# Substitutions in a minibinder against an Hpt domain-containing protein

The target was an Hpt domain-containing protein from Paraburkholderia phenoliruptrix.

Target sequence: MNRSPEPFDRRYLHALVEEGLNLSAFLDGWCQAMCDDLNRLRELQREGDFAPVPRLLHRLSGALGLVGAHSLMEALRQGQAAASGQDGASIDLLAERIQTLIGQLQAVGDEHGAACHD

Starting minibinder: DIDDEPEAIKDIVKPISSYGGGEHSEKIKIIVERLANLLIYDNLFDDKDDESDMVEEFLDVIARILARQ

Structure prediction before any mutation:
Amino acid sequence: MNRSPEPFDRRYLHALVEEGLNLSAFLDGWCQAMCDDLNRLRELQREGDFAPVPRLLHRLSGALGLVGAHSLMEALRQGQAAASGQDGASIDLLAERIQTLIGQLQAVGDEHGAACHD
Amino acid sequence: DIDDEPEAIKDIVKPISSYGGGEHSEKIKIIVERLANLLIYDNLFDDKDDESDMVEEFLDVIARILARQ
Repeated sequence: MNRSPEPFDRRYLHALVEEGLNLSAFLDGWCQAMCDDLNRLRELQREGDFAPVPRLLHRLSGALGLVGAHSLMEALRQGQAAASGQDGASIDLLAERIQTLIGQLQAVGDEHGAACHD
Repeated sequence: DIDDEPEAIKDIVKPISSYGGGEHSEKIKIIVERLANLLIYDNLFDDKDDESDMVEEFLDVIARILARQ
């Protein structure tokens, strides 16, 4: 259950670098995609349109998997699978956790792009 | 280790070539396989249907990120 002290797993980021990806560029695109999806989720909540929410949560969970955000990934999958997984309060808490993660990974990407000596 | 590659990953990886073709498709395939193996090794898939769906989302997200470069 409590597997990682960080909300993401650097092994996943390391694997991307080993495959030749520019980590800063990847994380910038990842963060942008996550922000877009999160904004869409919040729009759906405001509109009261919950029919697309499970699919969007699944999409977010996949994106979280790319950076090894295991705890958030599992929380989203559980919310997606549960009959009441679309309740507004639960989704708001998950969205706030994801927003915090986005900020952390943006900082990692900025640090990596600015200082290539790690 | 044993040959423990999930069947769902193989089915998902096949469509990558139809999505972009050429160099980008091959790079995406390699990355997806590596990250999917990490997730399987970390025991994050609790349901085999979820494995297939999650790997498909991997491909979509990675393809969108790479296309923006």

Every structure described here, and every gain, loss or lack of effect, was estimated by computation rather than measured.

## Step 1: L44M

The loop substitution L44M was predicted to stabilize the complex. The starting binder could not be placed reliably on the target, but the variant could, with M44 against target H70, M73 and E74 and a backbone hydrogen bond to target R77. The longer, unbranched methionine may have fitted this surface more readily than leucine. This design became the current lead.

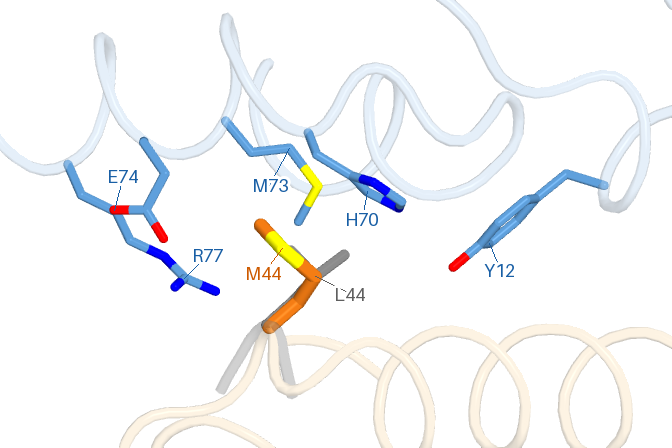
L44M beside target Y12, H70, M73, E74 and R77, with the old side chain in gray, the new one in orange and target residues in blue. Here and below, any dashes link polar atoms that lie close in one sampled model; the text counts only contacts that most of the models share.

## Step 2: M54E/E57V

The calculation disfavored M54E/E57V, in the binder's second helix. M54 had rested on target S61, whereas E54 only grazed target H58. E57 had hydrogen-bonded to H58 and lain along target R59; valine, unable to form that side-chain bond, merely touched H58. Binder D50 also lost its salt bridge to target R77. Either substitution could have been responsible, and neither was kept.

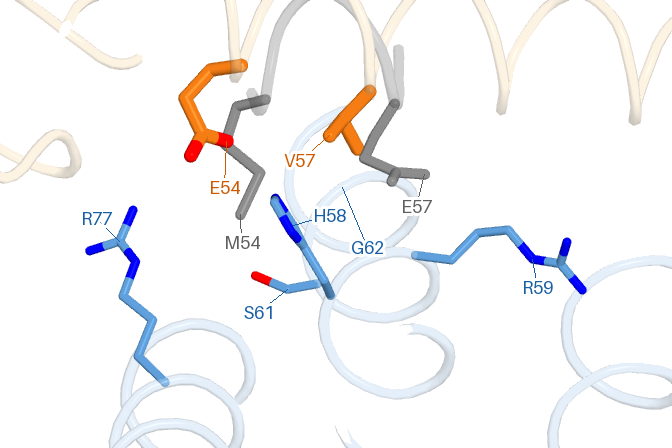
E57V and M54E with target H58, R59, S61, G62 and R77.

## Step 3: Y41F/R68N

Y41F/R68N left predicted binding essentially unchanged. Tyrosine and phenylalanine at binder position 41 both just brushed target R11. R68 had contacted target Q32 and formed a salt bridge with target D36, while the shorter, neutral N68 only skimmed target G29 and Q32. That salt bridge therefore seemed dispensable. The current lead stayed as it was.

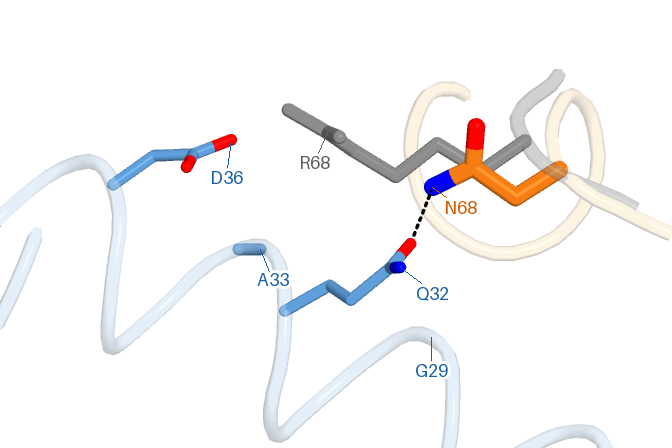
R68N with target G29, Q32, A33 and D36.

## Step 4: L39E/E57R

L39E/E57R was strongly disfavored, and the calculation no longer settled on a binding mode. L39, in the binder's first helix, had nestled against target Y12, G65 and M73, with a backbone hydrogen bond to Y12. Glutamate would put a charge into that largely nonpolar patch, while arginine at binder position 57 would face target H58 and the positive R59. Both were plausible liabilities, and the pair was dropped.

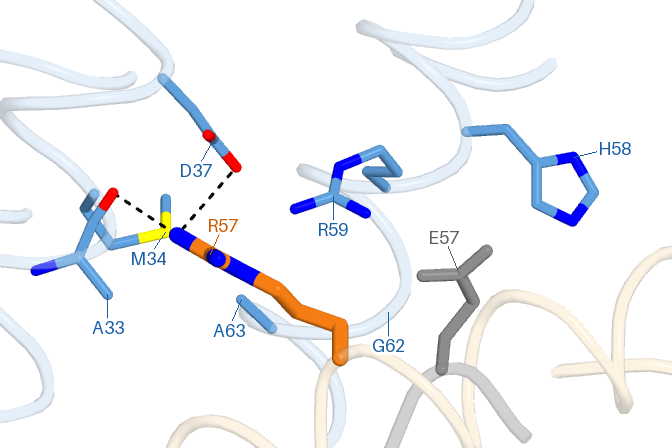
E57R with target A33, M34, D37, H58, R59, G62 and A63.

## Step 5: F45D/R68W

The F45D/R68W variant was predicted to bind much more weakly. It had no dependable placement and was discarded. Loop residue F45 had only grazed target R77, and step 3 suggested that R68 could give up its bridge to target D36, so the old contacts explained little. Tryptophan's bulk, or an effect of aspartate on the loop's shape, may have mattered.

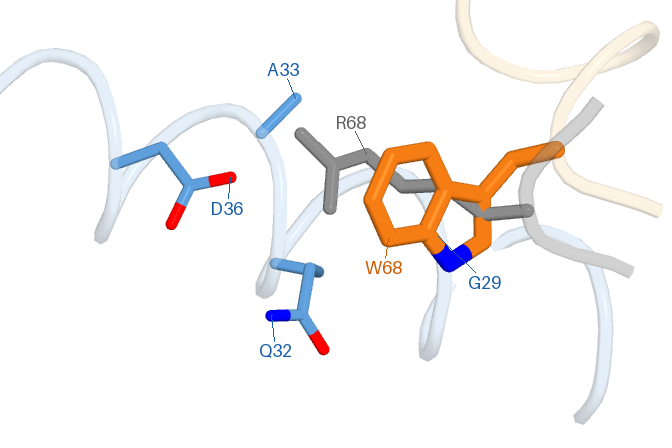
R68W with target G29, Q32, A33 and D36.

## Step 6: L39H/Q69D

L39H/Q69D was predicted to destabilize the complex, again leaving its geometry uncertain. A polar ring replaced the leucine that had sat against target Y12, G65 and M73. The binder's terminal Q69 had hardly reached target A25, making position 39 the likelier cause, though it was not tested alone. The current lead was retained.

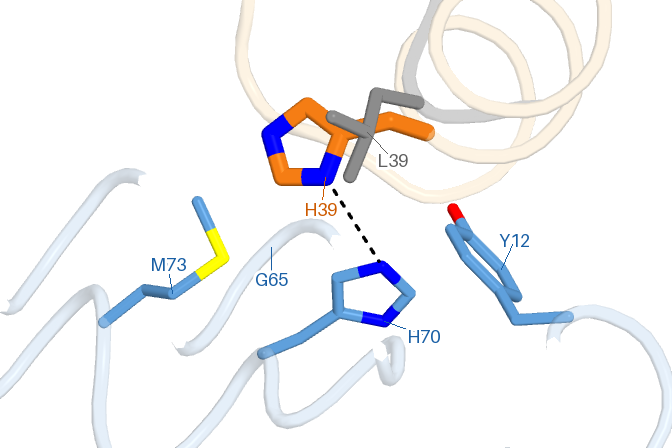
L39H with target Y12, G65, H70 and M73.

## Step 7: I31V/F58Q/I65V

The calculation favored I31V/F58Q/I65V. V31, in the first helix, kept isoleucine's contacts with target E19 and L21. In the second helix, Q58 gave up phenylalanine's contact with target G65, stayed against G62 and L66, and added a hydrogen bond to the G62 backbone. V65 remained on target F26 and G29 but no longer reached W30.

Elsewhere, binder D46 gained a salt bridge to target R77 and binder L66 met target L21, while binder R64 and R68 lost their bridges to target D37 and D36. Smaller side chains may have let the helices settle differently, but no single substitution could be credited. All three were carried forward.

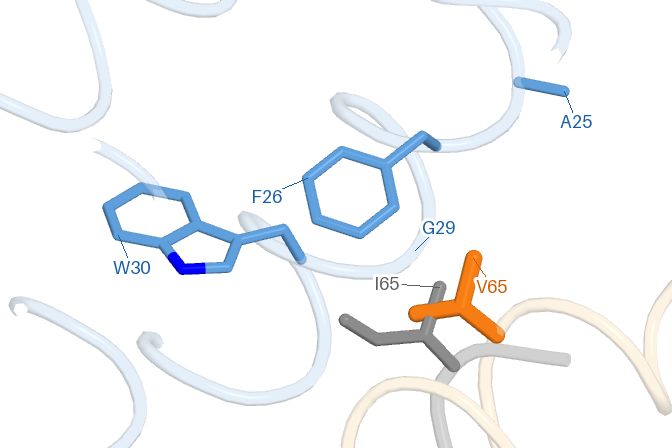
I65V with target A25, F26, G29 and W30.

## Step 8: Q58M/V61F

With Q58M/V61F, the binder was predicted to bind more tightly. M58 lost the hydrogen bond to target G62 but still covered G62 and L66. V61 had touched only target L66, whereas the ring of F61 spread across target W30, A33, M34, A63 and L66. Binder R64 also regained its bridge to target D37. Filling this hydrophobic pocket was the most plausible source of the gain, although M58 may have contributed. The variant became the current lead.

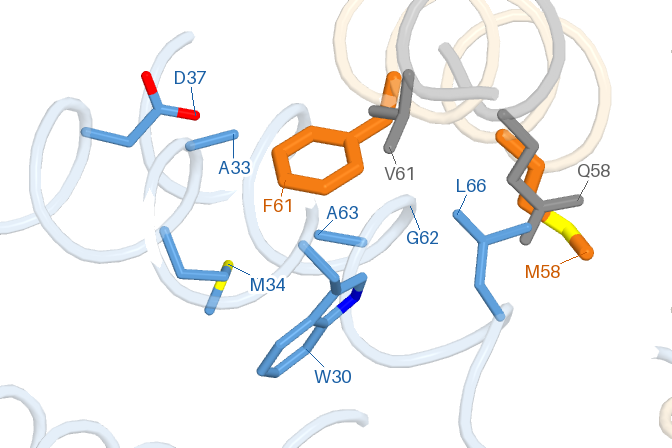
V61F and Q58M with target W30, A33, M34, D37, G62, A63 and L66.

## Step 9: K27Q/R34H

K27Q/R34H, in the first helix, was predicted to stabilize the complex further. K27 had leaned on target L21, while Q27 lightly touched target E19, G20 and L21. R34 had formed salt bridges with target E18 and E19; H34 kept the contact with target A15 and hydrogen-bonded to E19. These contacts did not readily explain the gain, since charge pairs were lost, though exposed salt bridges often contribute little. Both substitutions joined the current lead.

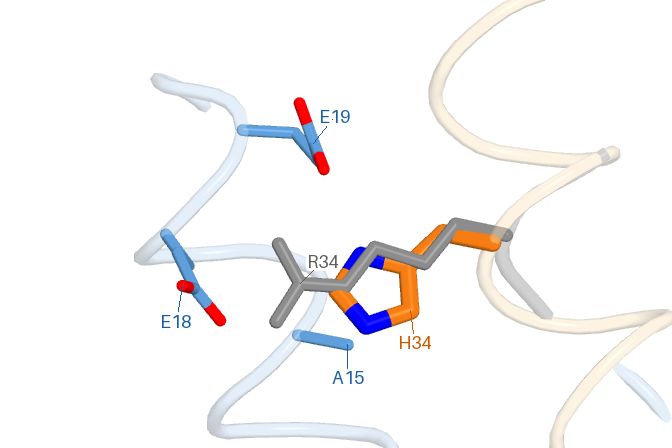
R34H with target A15, E18 and E19.

## Step 10: E5L/I30R/L38M

E5L/I30R/L38M was disfavored by the calculation. Binder position 5 made no lasting target contact with either side chain. R30 formed a salt bridge with target E19, which isoleucine had only grazed. M38 preserved leucine's packing and backbone hydrogen bond with target Y12 and also reached target R11, while binder Q27 bonded to the target G20 backbone. The added contacts left the loss unexplained, and the variant was set aside.

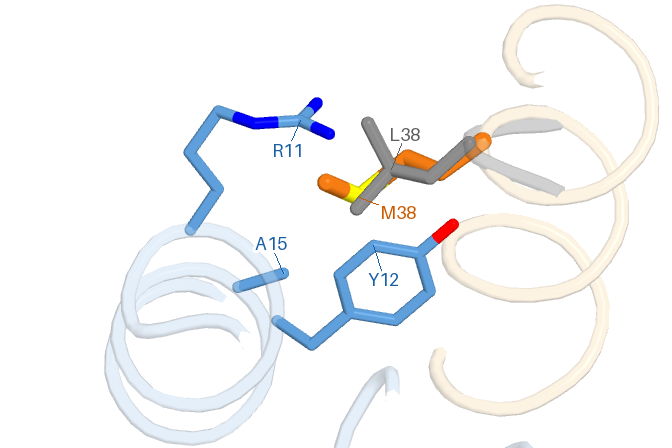
L38M with target R11, Y12 and A15.

## Step 11: P15E/L38M

P15E/L38M was predicted to destabilize the complex severely. Binder loop position 15 had no consistent target contact before or after, but the binder shifted, and M38 left target Y12 for G65. Binder V31 lost target E19 and L21, and binder H34 lost target A15. Binder Q27 instead hydrogen-bonded to the backbone of target G20 and N22, with binder I30 against G20. M38 had stayed on Y12 in step 10, so removing the proline may have contributed. Neither substitution was kept.

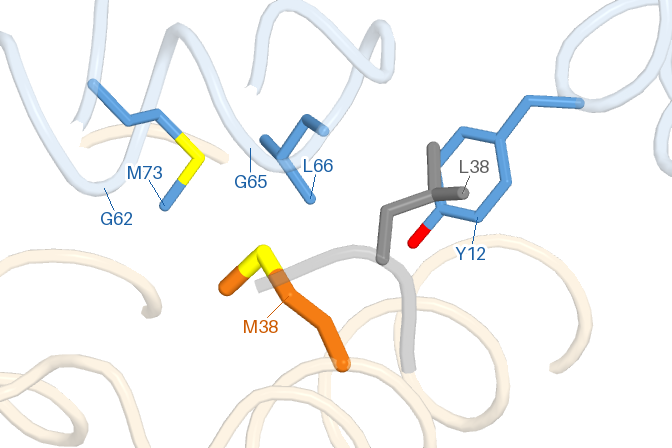
L38M with target Y12, G62, G65, L66 and M73, the old binder superposed on the new pose.

## Step 12: E26P/L38M

Much weaker binding was also predicted for E26P/L38M. Binder position 26 stayed clear of the target, but proline can distort a helix, here the first. The binder slid much as in step 11, moving M38 from target Y12 onto G62, G65 and L66. The current lead stood. Every L38M variant had lost ground, though always with other substitutions present.

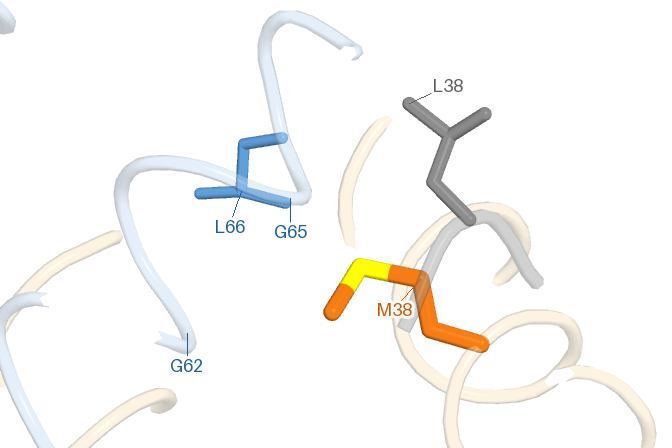
L38M with target G62, G65 and L66, the old binder overlaid on the new pose.

## Step 13: M44I

On its own, M44I was strongly disfavored. Isoleucine kept the contact with target M73 and the backbone hydrogen bond to target R77, but lost methionine's contact with target H70. The binder shifted, pulling its V31 off target E19 and its H34 off A15 and E19. Together with step 1, this suggested that the site suited a long, flexible side chain better than a branched one. M44 stayed.

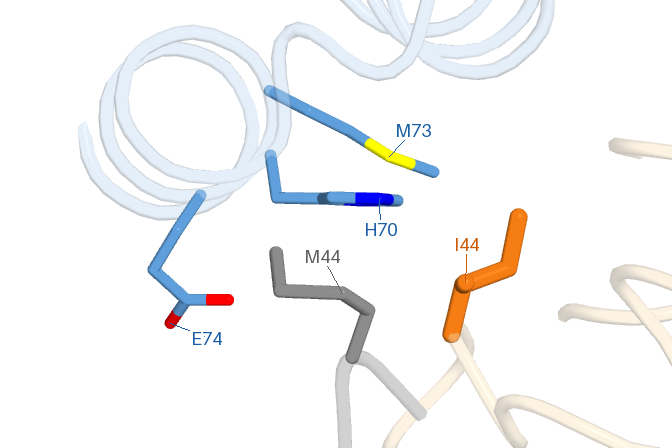
M44I with target H70, M73 and E74.

## Step 14: D53E/E57D

D53E/E57D conserved charge yet was predicted to bind far more weakly. Binder D53 and E57 had both rested on target H58, with E57 also hydrogen-bonding to it and contacting target R59. In the shifted complex, both new acids paired with target R55 instead, and binder V31 and H34 lost their hold on target E19. Side-chain length apparently mattered as well as charge, and the pair was rejected.

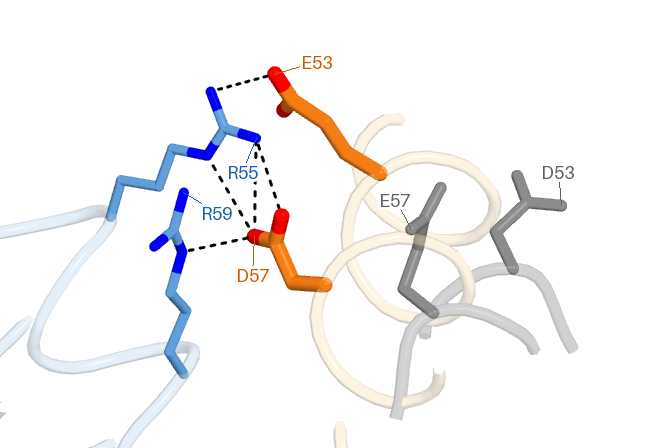
E57D and D53E with target R55 and R59, the old binder superposed on the new pose.

## Step 15: M44I/R68A

The calculation disfavored M44I/R68A. This time I44 touched both target H70 and M73 but lacked the backbone hydrogen bond to target R77. A68 gave up arginine's faint contacts with target A33 and D36. Binder D42 also lost its hydrogen bond to target H70, and binder R64 its bridge to target D37. The loss was milder than with M44I alone, for no evident reason, and the current lead was unchanged.

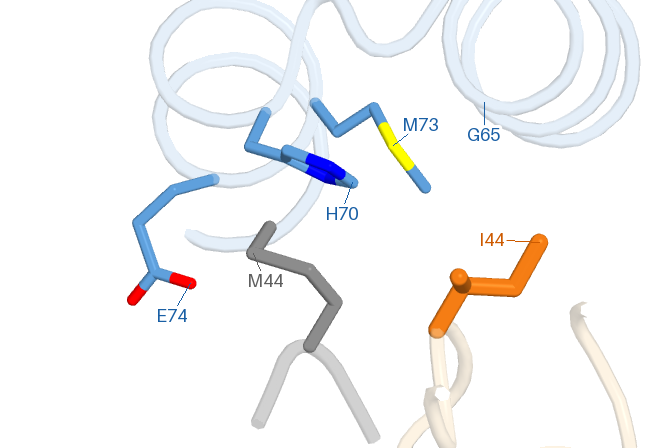
M44I with target G65, H70, M73 and E74.

## Step 16: D50Q/F61I

D50Q/F61I was predicted to weaken binding. Neutral Q50 could not maintain the salt bridge to target R77 and only brushed R77 and Q80. I61 touched target G62, A63 and L66 but fell short of W30, A33 and M34, which the ring had reached. Binder E57, R64 and Q69 also lost polar links to target H58, D37 and A25, respectively. The result fitted a preference for an aromatic at position 61, though the lost charge may have counted too. Both substitutions were dropped.

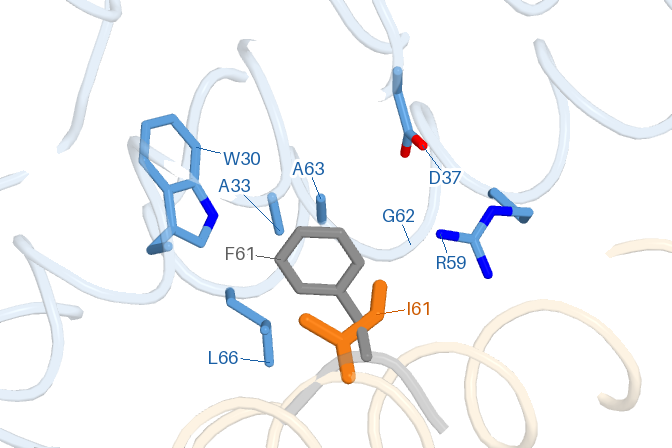
F61I with target W30, A33, D37, R59, G62, A63 and L66.

## Step 17: D46P/I62W

A large destabilization was predicted for D46P/I62W. Proline removed the binder loop's salt bridge at position 46 and scarcely touched target R77. W62 kept isoleucine's contacts with target F26 and L66 and added L16 and L21, while binder R68 met target A33 and binder Q69 lost its bond to the target A25 backbone. The lost bridge, a stiffened loop or crowding by tryptophan could each have outweighed the extra contacts. The variant was not kept.

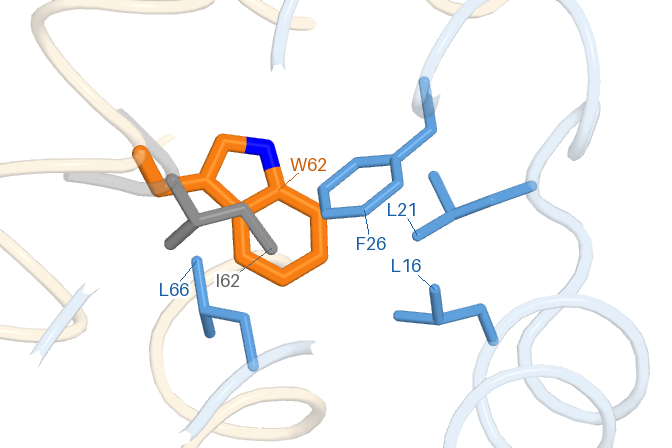
I62W with target L16, L21, F26 and L66.

## Step 18: L39V/D42Y

L39V/D42Y was heavily disfavored. The shorter V39 made no lasting contact where leucine had engaged target Y12 and M73. Binder D42, despite lying near target D9, had formed a salt bridge with target R11 and hydrogen bonds to Y12 and H70; tyrosine retained only packing against H70. The binder shifted, probably because this end of its first helix had lost its grip, and the current lead remained.

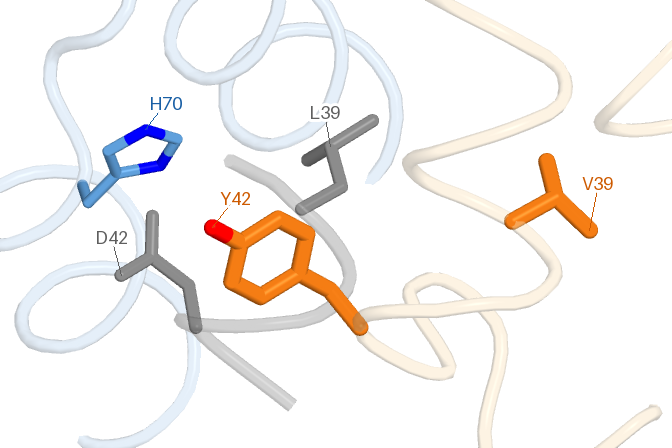
D42Y and L39V with target H70, the old binder overlaid on the new pose.

## The final design

The best design came from step 9 and carried K27Q/I31V/R34H/L44M/F58M/V61F/I65V. It was predicted to bind far more tightly than the starting binder, with a confidently modelled interface.

Final minibinder: DIDDEPEAIKDIVKPISSYGGGEHSEQIKIVVEHLANLLIYDNMFDDKDDESDMVEEMLDFIARVLARQ

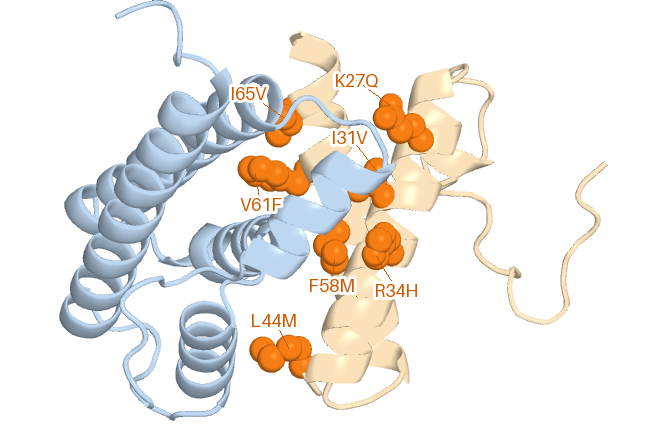
The whole final complex, with the target in pale blue, the binder in pale orange and side chains that differ from the start as orange spheres.

## What this target wants from a binder

The predictions favored a hydrophobic center supplied by both binder helices. In the second, that meant an aromatic at position 61 for the pocket lined by target W30, A33, M34, A63 and L66, flanked by medium-sized nonpolar M58, I62 and V65 over target G62, L66 and F26. In the first, it meant leucines at 35, 38 and 39 around target Y12, with compact V31 and H34 near target E19. In the loop, methionine at 44 was preferred against target H70 and M73, the only preference isolated by single substitutions.

Around that center, the calculation favored keeping the binder's acids: D42 for target R11, Y12 and H70, D46 and D50 for target R77, and D53 and E57 for target H58. Binder Y41 and R68 tolerated phenylalanine and asparagine together.

The predictions argued against branched side chains at binder position 44 and, less certainly because substitutions came together, against polar or shorter residues at 39, methionine at 38, a smaller residue at 61, tryptophan at 62 or 68, and proline at 26 or 46. New salt bridges or extra contacts did not reliably improve predicted binding, and every variant that slid the binder out of position was strongly disfavored.